# Tuning an antibody against an mRNA interferase

The starting design was an antibody Fv, a pair of heavy and light variable domains, modelled against an mRNA interferase from Bacillota. Every structure and outcome here came from computation, with no laboratory measurement behind it.

Target sequence: MTDKEVNIMSEIRRGDIWMVDFGVPEDENDHKLHGIRPVVIVSNDSANRHSTVFHAVPLTSKIHKKTYLPTHIFISSFKAVGLRTNSIAQCEQLCDVKDTDLIEKIGKVSKNQLRQITKGMQIQLGMSTKHNNPIA

Starting design: VH: QVQLLESGAVLARPGTSVKISCKASGFSPDDPVSHWVKQRPGQGLEWIGGNNAGLGKVMYDPKFQGRVTITADTSTSTVFMELSSLRSEDTAVYYCAREKDDAIIYWGQGTLVTVSS VL: DIQMTQSPSSLSASVGDRVTITCKASQDIIDWLSWYQQKPEKAPKSLIYYADNLVDGVPSRFSGSGSGTDYTLTISSLQPEDFATYYCLQQYFEPLTFGGGTKVEIK

The predicted pose of the binder on its target:
Amino acid sequence: MTDKEVNIMSEIRRGDIWMVDFGVPEDENDHKLHGIRPVVIVSNDSANRHSTVFHAVPLTSKIHKKTYLPTHIFISSFKAVGLRTNSIAQCEQLCDVKDTDLIEKIGKVSKNQLRQITKGMQIQLGMSTKHNNPIA
Amino acid sequence: QVQLLESGAVLARPGTSVKISCKASGFSPDDPVSHWVKQRPGQGLEWIGGNNAGLGKVMYDPKFQGRVTITADTSTSTVFMELSSLRSEDTAVYYCAREKDDAIIYWGQGTLVTVSS
Amino acid sequence: DIQMTQSPSSLSASVGDRVTITCKASQDIIDWLSWYQQKPEKAPKSLIYYADNLVDGVPSRFSGSGSGTDYTLTISSLQPEDFATYYCLQQYFEPLTFGGGTKVEIK
């Protein structure tokens, strides 16, 4: 592993916000993520230390009341390091990201914001989000 | 021992300003967010605004924007709320509150502000 | 702004009764809801955070439940010291908004 690759693995933590290059659209009907977007790293830290591929949820500052999905998690900039505007975490766009597509760490979400994003991902994956029993 | 101690009661004239302090002790640097809450006599609780001292950010309920200024002095672990252009409906108890783990958990004793007519 | 509709506005109950108080949010607040108790001329006291987590030192007869837009505070066996007004608060959206309160009176 190169020094750059080792540093990226040690720096990338669950809850961190990174700018990522998703590339350009292939055509006008390409509905996949594209361009340079902020993402929240959501893969666990054990995996993050041992992989060059990470999992992330993209953020958008385009907030629309009419696009309210249960997988859209509101992220207040008041509590998030590195966000200048309120954002939506689009958990339905959960994706993998290669280390070579990571441009720059810009901040991190709060612990509860990460908990909220986790609930959004659970909804997307058809998992129960009800926690009747705390960690036991 | 977590404690929030607010400054003493104030009797003020209409059109003046008041500045209330809230000194925090026993708090972790990891929990830097504070809030101010208004309660008129016989009425419910009303959020005014908040301060995130760790990020240097402040937010206000739009109903109070323009008349309220929330500031902090991290060297003394003290937050302040200043309310200007006082009127009779500003007569209320003003609570400072503080978060733990992103939830409002701790409360000051309240500061009574009375605006004489 | 998120409206928090708290019900009932008041109730009377006897010692030992099971009491339930509800809060309905105008939008999903993703369990970011707290409950507070306030006795006359006292500061609010935190009871429950994140819908169902009991604050340290709060008696176990208090519990919280609910999700999405609908949340409930339950007192399983009402005690004389539980005479108070109860408030919910949502912290998911800004501005933060309280419910209108529920006054619990002991018969």

Numbering runs sequentially along each chain. The heavy chain gathered around a short target helix, with Val33, Asn52, Lys57 and Met59 against the target's Phe78, and Glu99 and Asp102 forming salt bridges to its Lys79. The light chain spanned a strand carrying the target's Phe74 and a second helix presenting Asn112, Arg115, Gln116 and Lys119.

Each trial mutated the working design, the best so far, and was compared with it.

## Trial 1: Heavy 51, light 28 and 94

Changing heavy asparagine 51 to valine, light aspartate 28 to phenylalanine and light glutamate 94 to arginine greatly reduced predicted binding.

In CDR-L3, Glu94 had hydrogen-bonded to the target's Ser76, whereas the oppositely charged arginine lay against Phe78. Light 28 lost its backbone hydrogen bond to the target's Tyr68, while heavy 51 stayed peripheral. The pose shifted and light Phe93 left the target's Phe74, so the damage may have spread beyond the mutated sites.

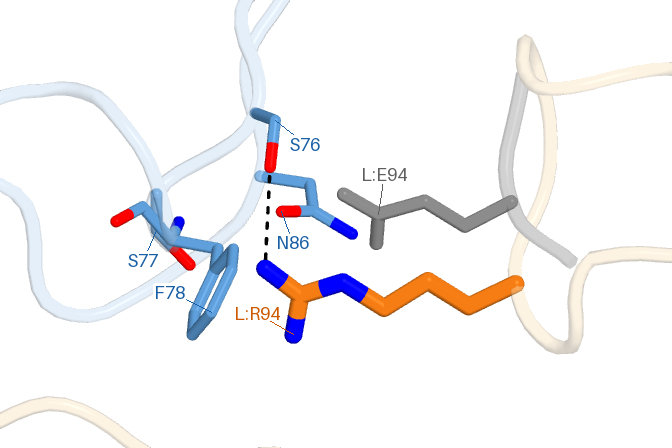
Light glutamate 94 (old, gray) to arginine (new, orange), with target Ser76, Phe78 and Asn86 in blue. These views use one predicted model apiece and draw its polar contacts as dashes; the text follows the consensus of the predictions, so the two can differ.

## Trial 2: Heavy 57, light 50 and 92

With heavy lysine 57 to threonine and light tyrosines 50 and 92 to phenylalanine, the Fv was predicted to bind far more weakly.

No reliable pose emerged, leaving only the old contacts as clues. Heavy Lys57 had hydrogen-bonded to the target backbone at Ser77, Ala80 and Leu83, a reach threonine probably cannot match. Light Tyr50 had bonded to the target's Asn112 and light Tyr92 to the backbone of its Phe74, and phenylalanine lacks their hydroxyl.

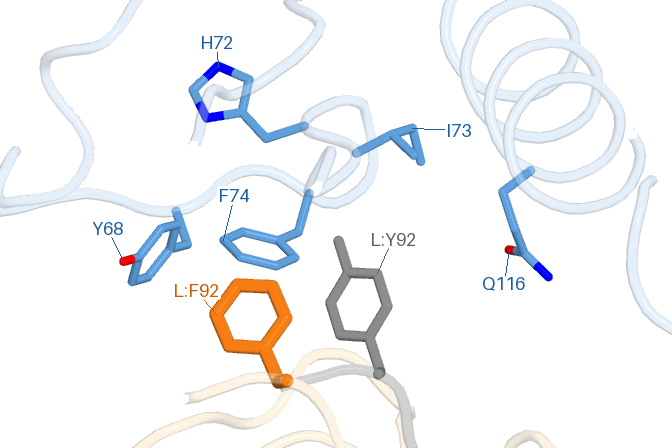
Light tyrosine 92 to phenylalanine, with target residues including Ile73, Phe74 and Gln116.

## Trial 3: Heavy 59, light 27 and 50

Heavy methionine 59 to tryptophan, light glutamine 27 to isoleucine and light tyrosine 50 to phenylalanine were together predicted to weaken binding sharply.

Again the placement was uncertain. Flexible Met59 had rested against the target's Phe78, where a rigid tryptophan might not fit. Light Gln27 had only grazed the target, and the effect of losing light Tyr50's hydroxyl could not be separated out.

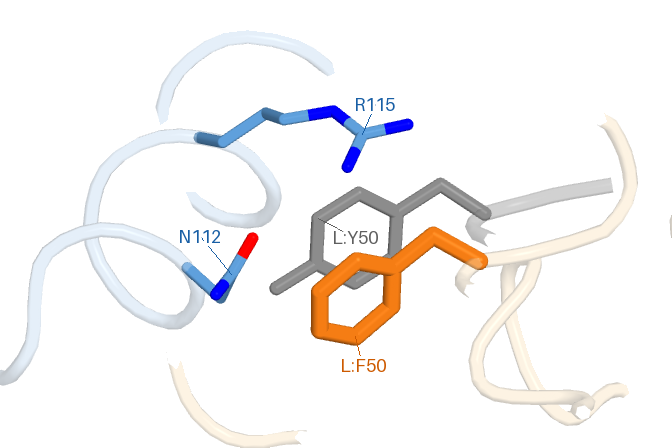
Light tyrosine 50 to phenylalanine, with target Asn112 and Arg115.

## Trial 4: Heavy 102, light 50 and 93

Heavy aspartate 102 to asparagine, light tyrosine 50 to phenylalanine and light phenylalanine 93 to tyrosine left predicted binding about the same.

The pose, however, was different. In CDR-H3, neutral Asn102 traded the salt bridge to the target's Lys79 for a hydrogen bond and met Phe74. Light Phe50 moved to the target's Lys65 and Tyr68, and light Tyr93 to its Thr85. The tie therefore said little about the original arrangement, and the starting design stayed in place.

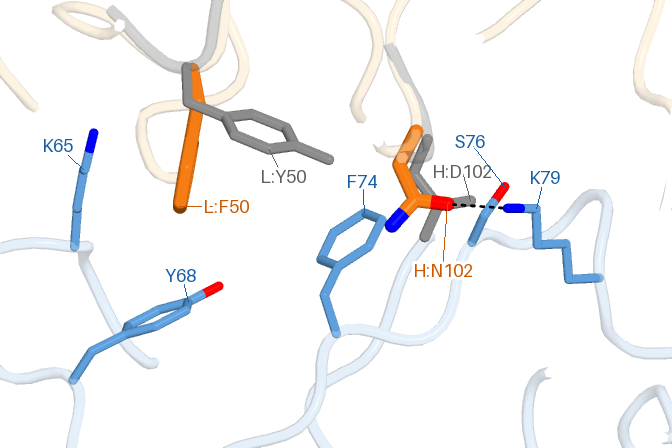
Heavy aspartate 102 to asparagine and light tyrosine 50 to phenylalanine, the old binder laid onto the new pose, with target Lys65, Tyr68, Phe74 and Lys79.

## Trial 5: Heavy 55, light 50 and 52

Predicted binding fell after heavy leucine 55 to phenylalanine, light tyrosine 50 to serine and light aspartate 52 to arginine.

Heavy Phe55 kept leucine's contacts with the target's Lys79 and Val81 and added Ala80 and Lys108. But small Ser50 no longer reached the target's Asn112 or Arg115, and Arg52 found no lasting partner. As the pose shifted, light Tyr92 lost its hydrogen bond to the target's Phe74 backbone. These light-chain losses plausibly outweighed the extra packing.

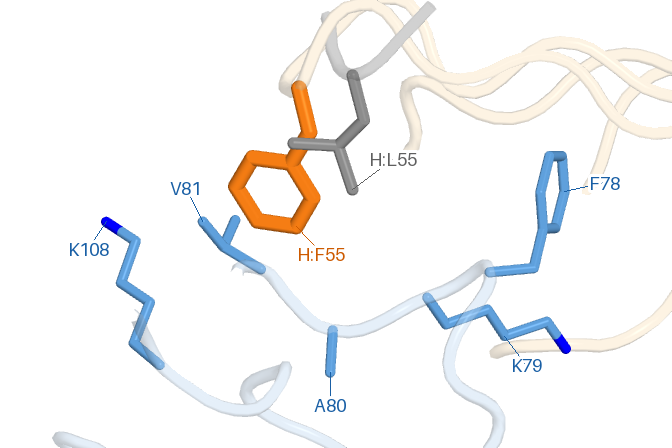
Heavy leucine 55 to phenylalanine, with target Lys79, Ala80, Val81 and Lys108.

## Trial 6: Heavy 33, light 31 and 32

With heavy valine 33 to glutamate, light aspartate 31 to threonine and light tryptophan 32 to aspartate, the Fv was predicted to bind far more tightly.

Heavy Glu33 kept the contact with the target's Phe78 and added a salt bridge to Lys79. In CDR-L1, Thr31 gave up a salt bridge to the target's Lys119 but hydrogen-bonded to Arg115. Where tryptophan had merely leaned on the target's Asn112 and Gln116, Asp32 hydrogen-bonded to both, suggesting that this polar helix face suits small polar partners. No single mutation could be credited, and all three entered the working design.

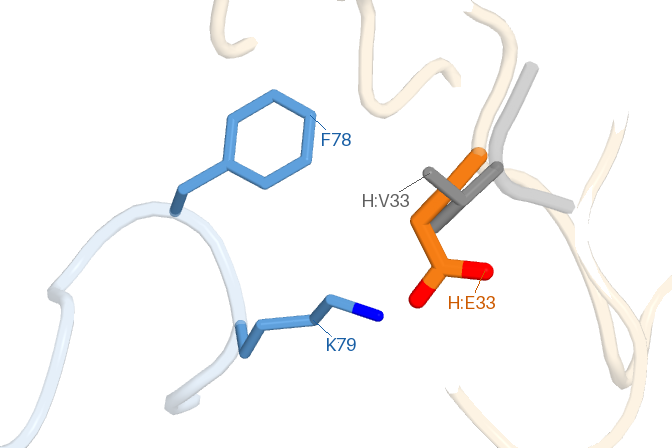
Heavy valine 33 to glutamate, with target Phe78 and Lys79.

## Trial 7: Heavy 57, light 32 and 92

Heavy lysine 57 to methionine, light aspartate 32 to threonine and light tyrosine 92 to glutamate cut predicted binding steeply.

The complex could not be modelled with confidence. Methionine has lysine's approximate length but no amino group to offer the target backbone. Thr32 removed the carboxylate facing the target's Asn112 and Gln116, and Glu92 put a charge where a ring had met its hydrophobic Ile73 and Phe74. Any of these could have contributed.

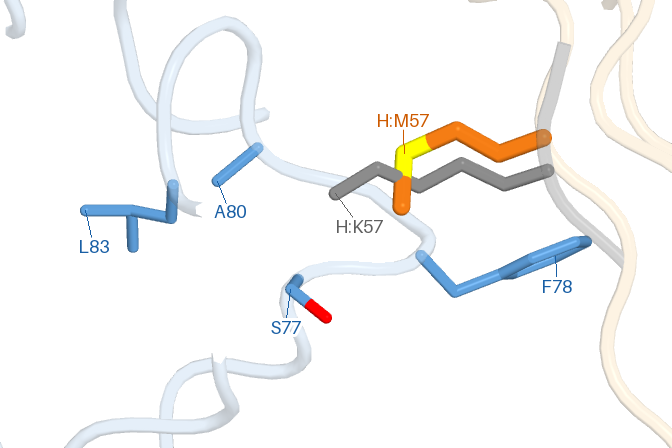
Heavy lysine 57 to methionine, with target Ser77, Phe78, Ala80 and Leu83.

## Trial 8: Light 32, 52 and 93

Three light-chain mutations, aspartate 32 to tyrosine, aspartate 52 to leucine and phenylalanine 93 to isoleucine, were predicted to weaken binding greatly.

In a shifted pose, Tyr32 lay against the target's Phe74 instead of bonding to Asn112 and Gln116. Leu52 lost a hydrogen bond that aspartate had made to the target's His131 in the working design, and Ile93 left Phe74. Heavy Asp102 also lost its hydrogen bonds to the target's Ser110 and Asn112, so a loosened hold on that helix was a likely cause.

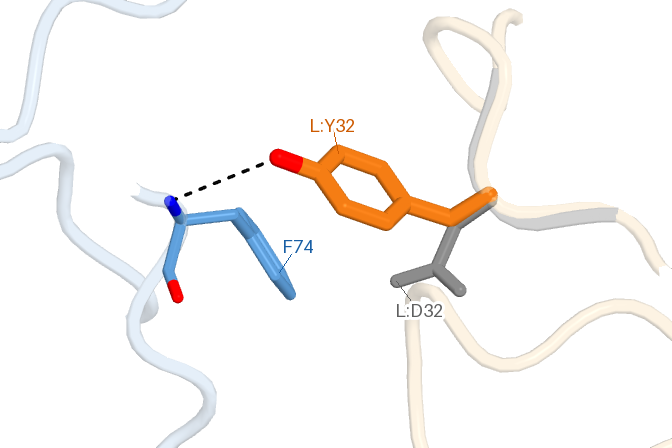
Light aspartate 32 to tyrosine, the old binder laid onto the new pose, with target Phe74.

## Trial 9: Heavy 50, light 50 and 93

After heavy glycine 50 to glutamine, light tyrosine 50 to aspartate and light phenylalanine 93 to glutamate, predicted binding was much reduced.

There was no dependable pose to inspect. Glutamine may have crowded the target's Phe78, which heavy Gly50 had just brushed. The two acids replaced rings that had covered the target's Asn112, Arg115 and Phe74. Even with Arg115 nearby, the added negative charge did not rescue this combination.

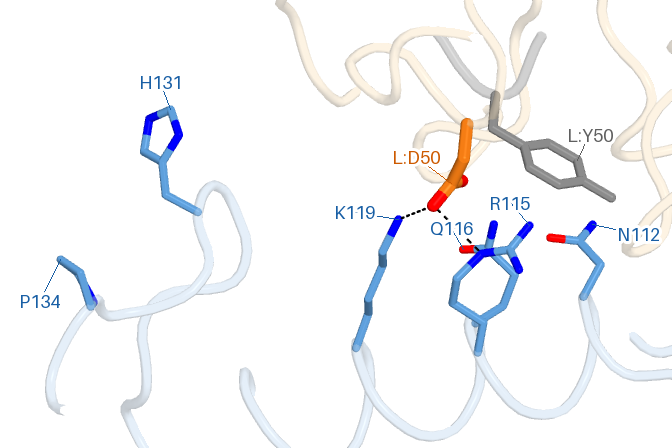
Light tyrosine 50 to aspartate, with target residues including Asn112, Arg115 and Lys119.

## Trial 10: Heavy 33 and 102, light 52

The variant with heavy glutamate 33 to aspartate, heavy aspartate 102 to tyrosine and light aspartate 52 to glutamate was predicted to bind more weakly.

Shorter Asp33 kept the salt bridge to the target's Lys79 but lost Phe78. Tyr102 lay along the target's Ser110, Lys111 and Asn112 without aspartate's salt bridge or hydrogen bonds, and light Glu52 let go of its His131. Packing apparently did not make up for the lost polar contacts.

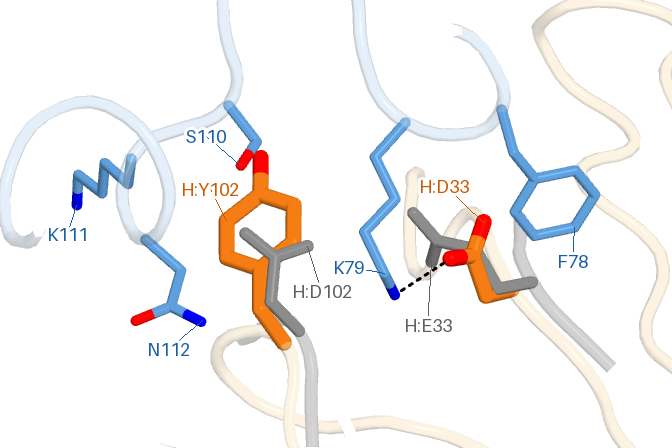
Heavy aspartate 102 to tyrosine and glutamate 33 to aspartate, with target Phe78, Lys79, Ser110 and Asn112.

## Trial 11: Heavy 102, light 50 and 92

Heavy aspartate 102 to glycine, light tyrosine 50 to arginine and light tyrosine 92 to isoleucine brought a large drop in predicted binding.

The pose shifted, and Gly102, with no side chain, only skimmed the target. Arg50 left the target's Asn112 and Arg115, perhaps repelled by that positively charged helix. Ile92 still touched the target's Phe74 but lost the hydrogen bond to its backbone, along with contacts to Ile73 and Gln116.

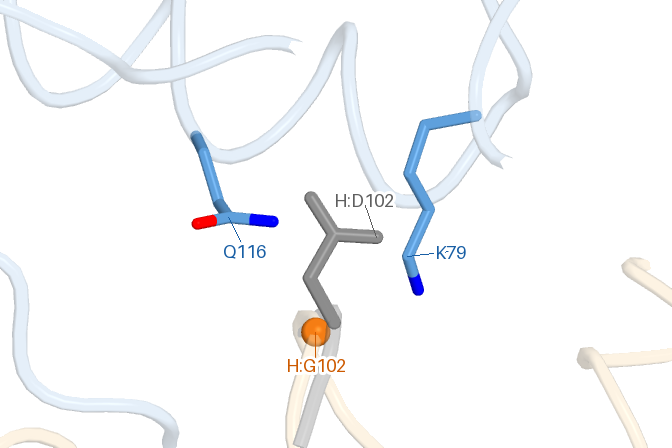
Heavy aspartate 102 to glycine, the old binder laid onto the new pose, with target Lys79 and Gln116.

## Trial 12: Heavy 52, light 50 and 53

With heavy asparagine 52 to tyrosine, light tyrosine 50 to arginine and light asparagine 53 to arginine, the Fv was predicted to bind much more weakly.

Its position on the target was left unresolved. Compact heavy Asn52 had both touched the target's Phe78 and hydrogen-bonded to its backbone, which tyrosine may be too long to do. Light Asn53 had made no stable contact, but the arginines added positive charge to CDR-L2, which faced the target's Arg115.

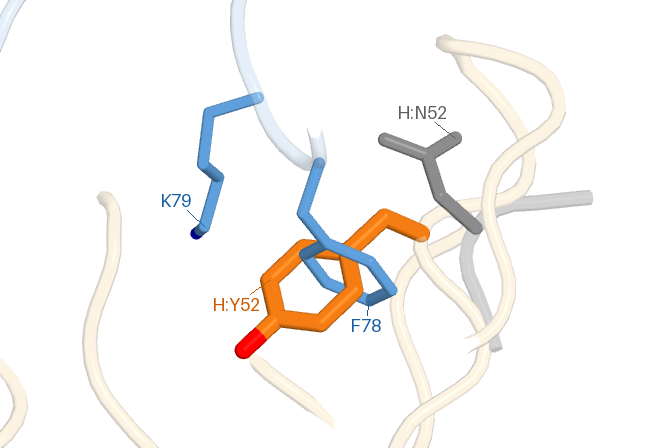
Heavy asparagine 52 to tyrosine, the variant laid onto the earlier pose, with target Phe78 and Lys79.

## Trial 13: Heavy 33, light 94 and 96

Heavy glutamate 33 to valine, light glutamate 94 to aspartate and light leucine 96 to tyrosine improved predicted binding.

Light Asp94 kept the hydrogen bond to the target's Ser76, added one to Asn86 and touched Phe74, suggesting that the shorter acid fitted better. Light Tyr96 just reached the target's Phe78 and Lys79, where leucine had made no steady contact. The restored heavy Val33 touched both without a salt bridge, so glutamate's charge appeared dispensable in this combination. All three mutations were carried forward.

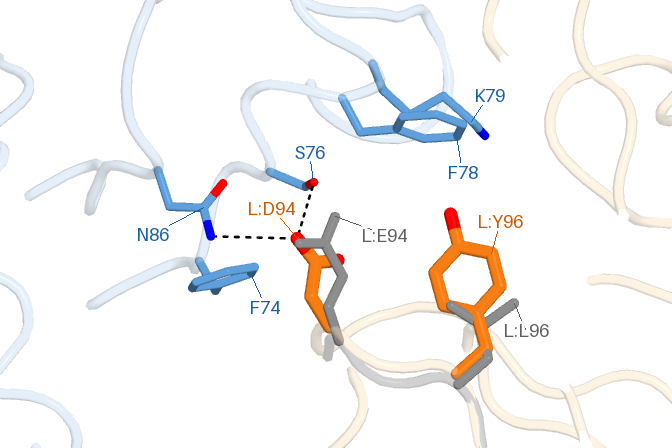
Light glutamate 94 to aspartate and leucine 96 to tyrosine, with target Phe74, Ser76, Phe78, Lys79 and Asn86.

## Trial 14: Heavy 29 and 58, light 93

Predicted binding was essentially unchanged by heavy proline 29 to lysine, heavy valine 58 to threonine and light phenylalanine 93 to tyrosine.

Heavy 29 stayed clear of the target and heavy 58 remained marginal. Light Tyr93 met the target's Phe74 as phenylalanine had, suggesting that either ring would serve. The mutations were not kept.

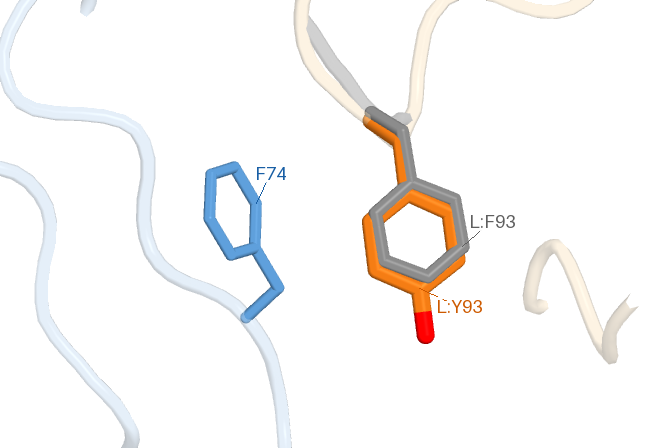
Light phenylalanine 93 to tyrosine, with target Phe74.

## What this target wants

The best design came from trial 13 and was predicted, with a confidently modelled interface, to bind far more tightly than the start. It differed only in the light chain, at Thr31, Asp32, Asp94 and Tyr96.

Final design: VH: QVQLLESGAVLARPGTSVKISCKASGFSPDDPVSHWVKQRPGQGLEWIGGNNAGLGKVMYDPKFQGRVTITADTSTSTVFMELSSLRSEDTAVYYCAREKDDAIIYWGQGTLVTVSS VL: DIQMTQSPSSLSASVGDRVTITCKASQDIITDLSWYQQKPEKAPKSLIYYADNLVDGVPSRFSGSGSGTDYTLTISSLQPEDFATYYCLQQYFDPYTFGGGTKVEIK

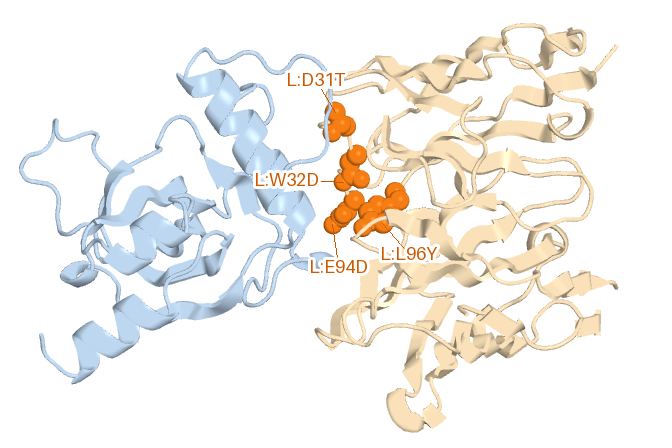
The whole final complex, target pale blue and binder pale orange, with side chains that differ from the start as orange spheres.

Because mutations came in groups, these preferences are inferences. On the heavy chain, the predictions favor moderately sized side chains around the target's Phe78 and Lys79: Val33, Asn52, Leu55 and Met59. They also favor Lys57 as a long hydrogen-bond donor to the target backbone, and acids at 99 and 102 to pair with Lys79.

On the light chain, they favor small polar Thr31 and Asp32 against the target's Asn112, Arg115 and Gln116, flanked by Ile30 and Tyr50. Around the target's Phe74, they favor Tyr92, an aromatic ring at 93 and a short acid at 94 to reach Ser76 and Asn86.

The predictions argue against adding arginine to CDR-L2, replacing the light chain's contacting rings with small or charged residues, crowding the target's Phe78 with bulkier residues at heavy 50, 52 or 59, and trading hydrogen bonds for bulk alone.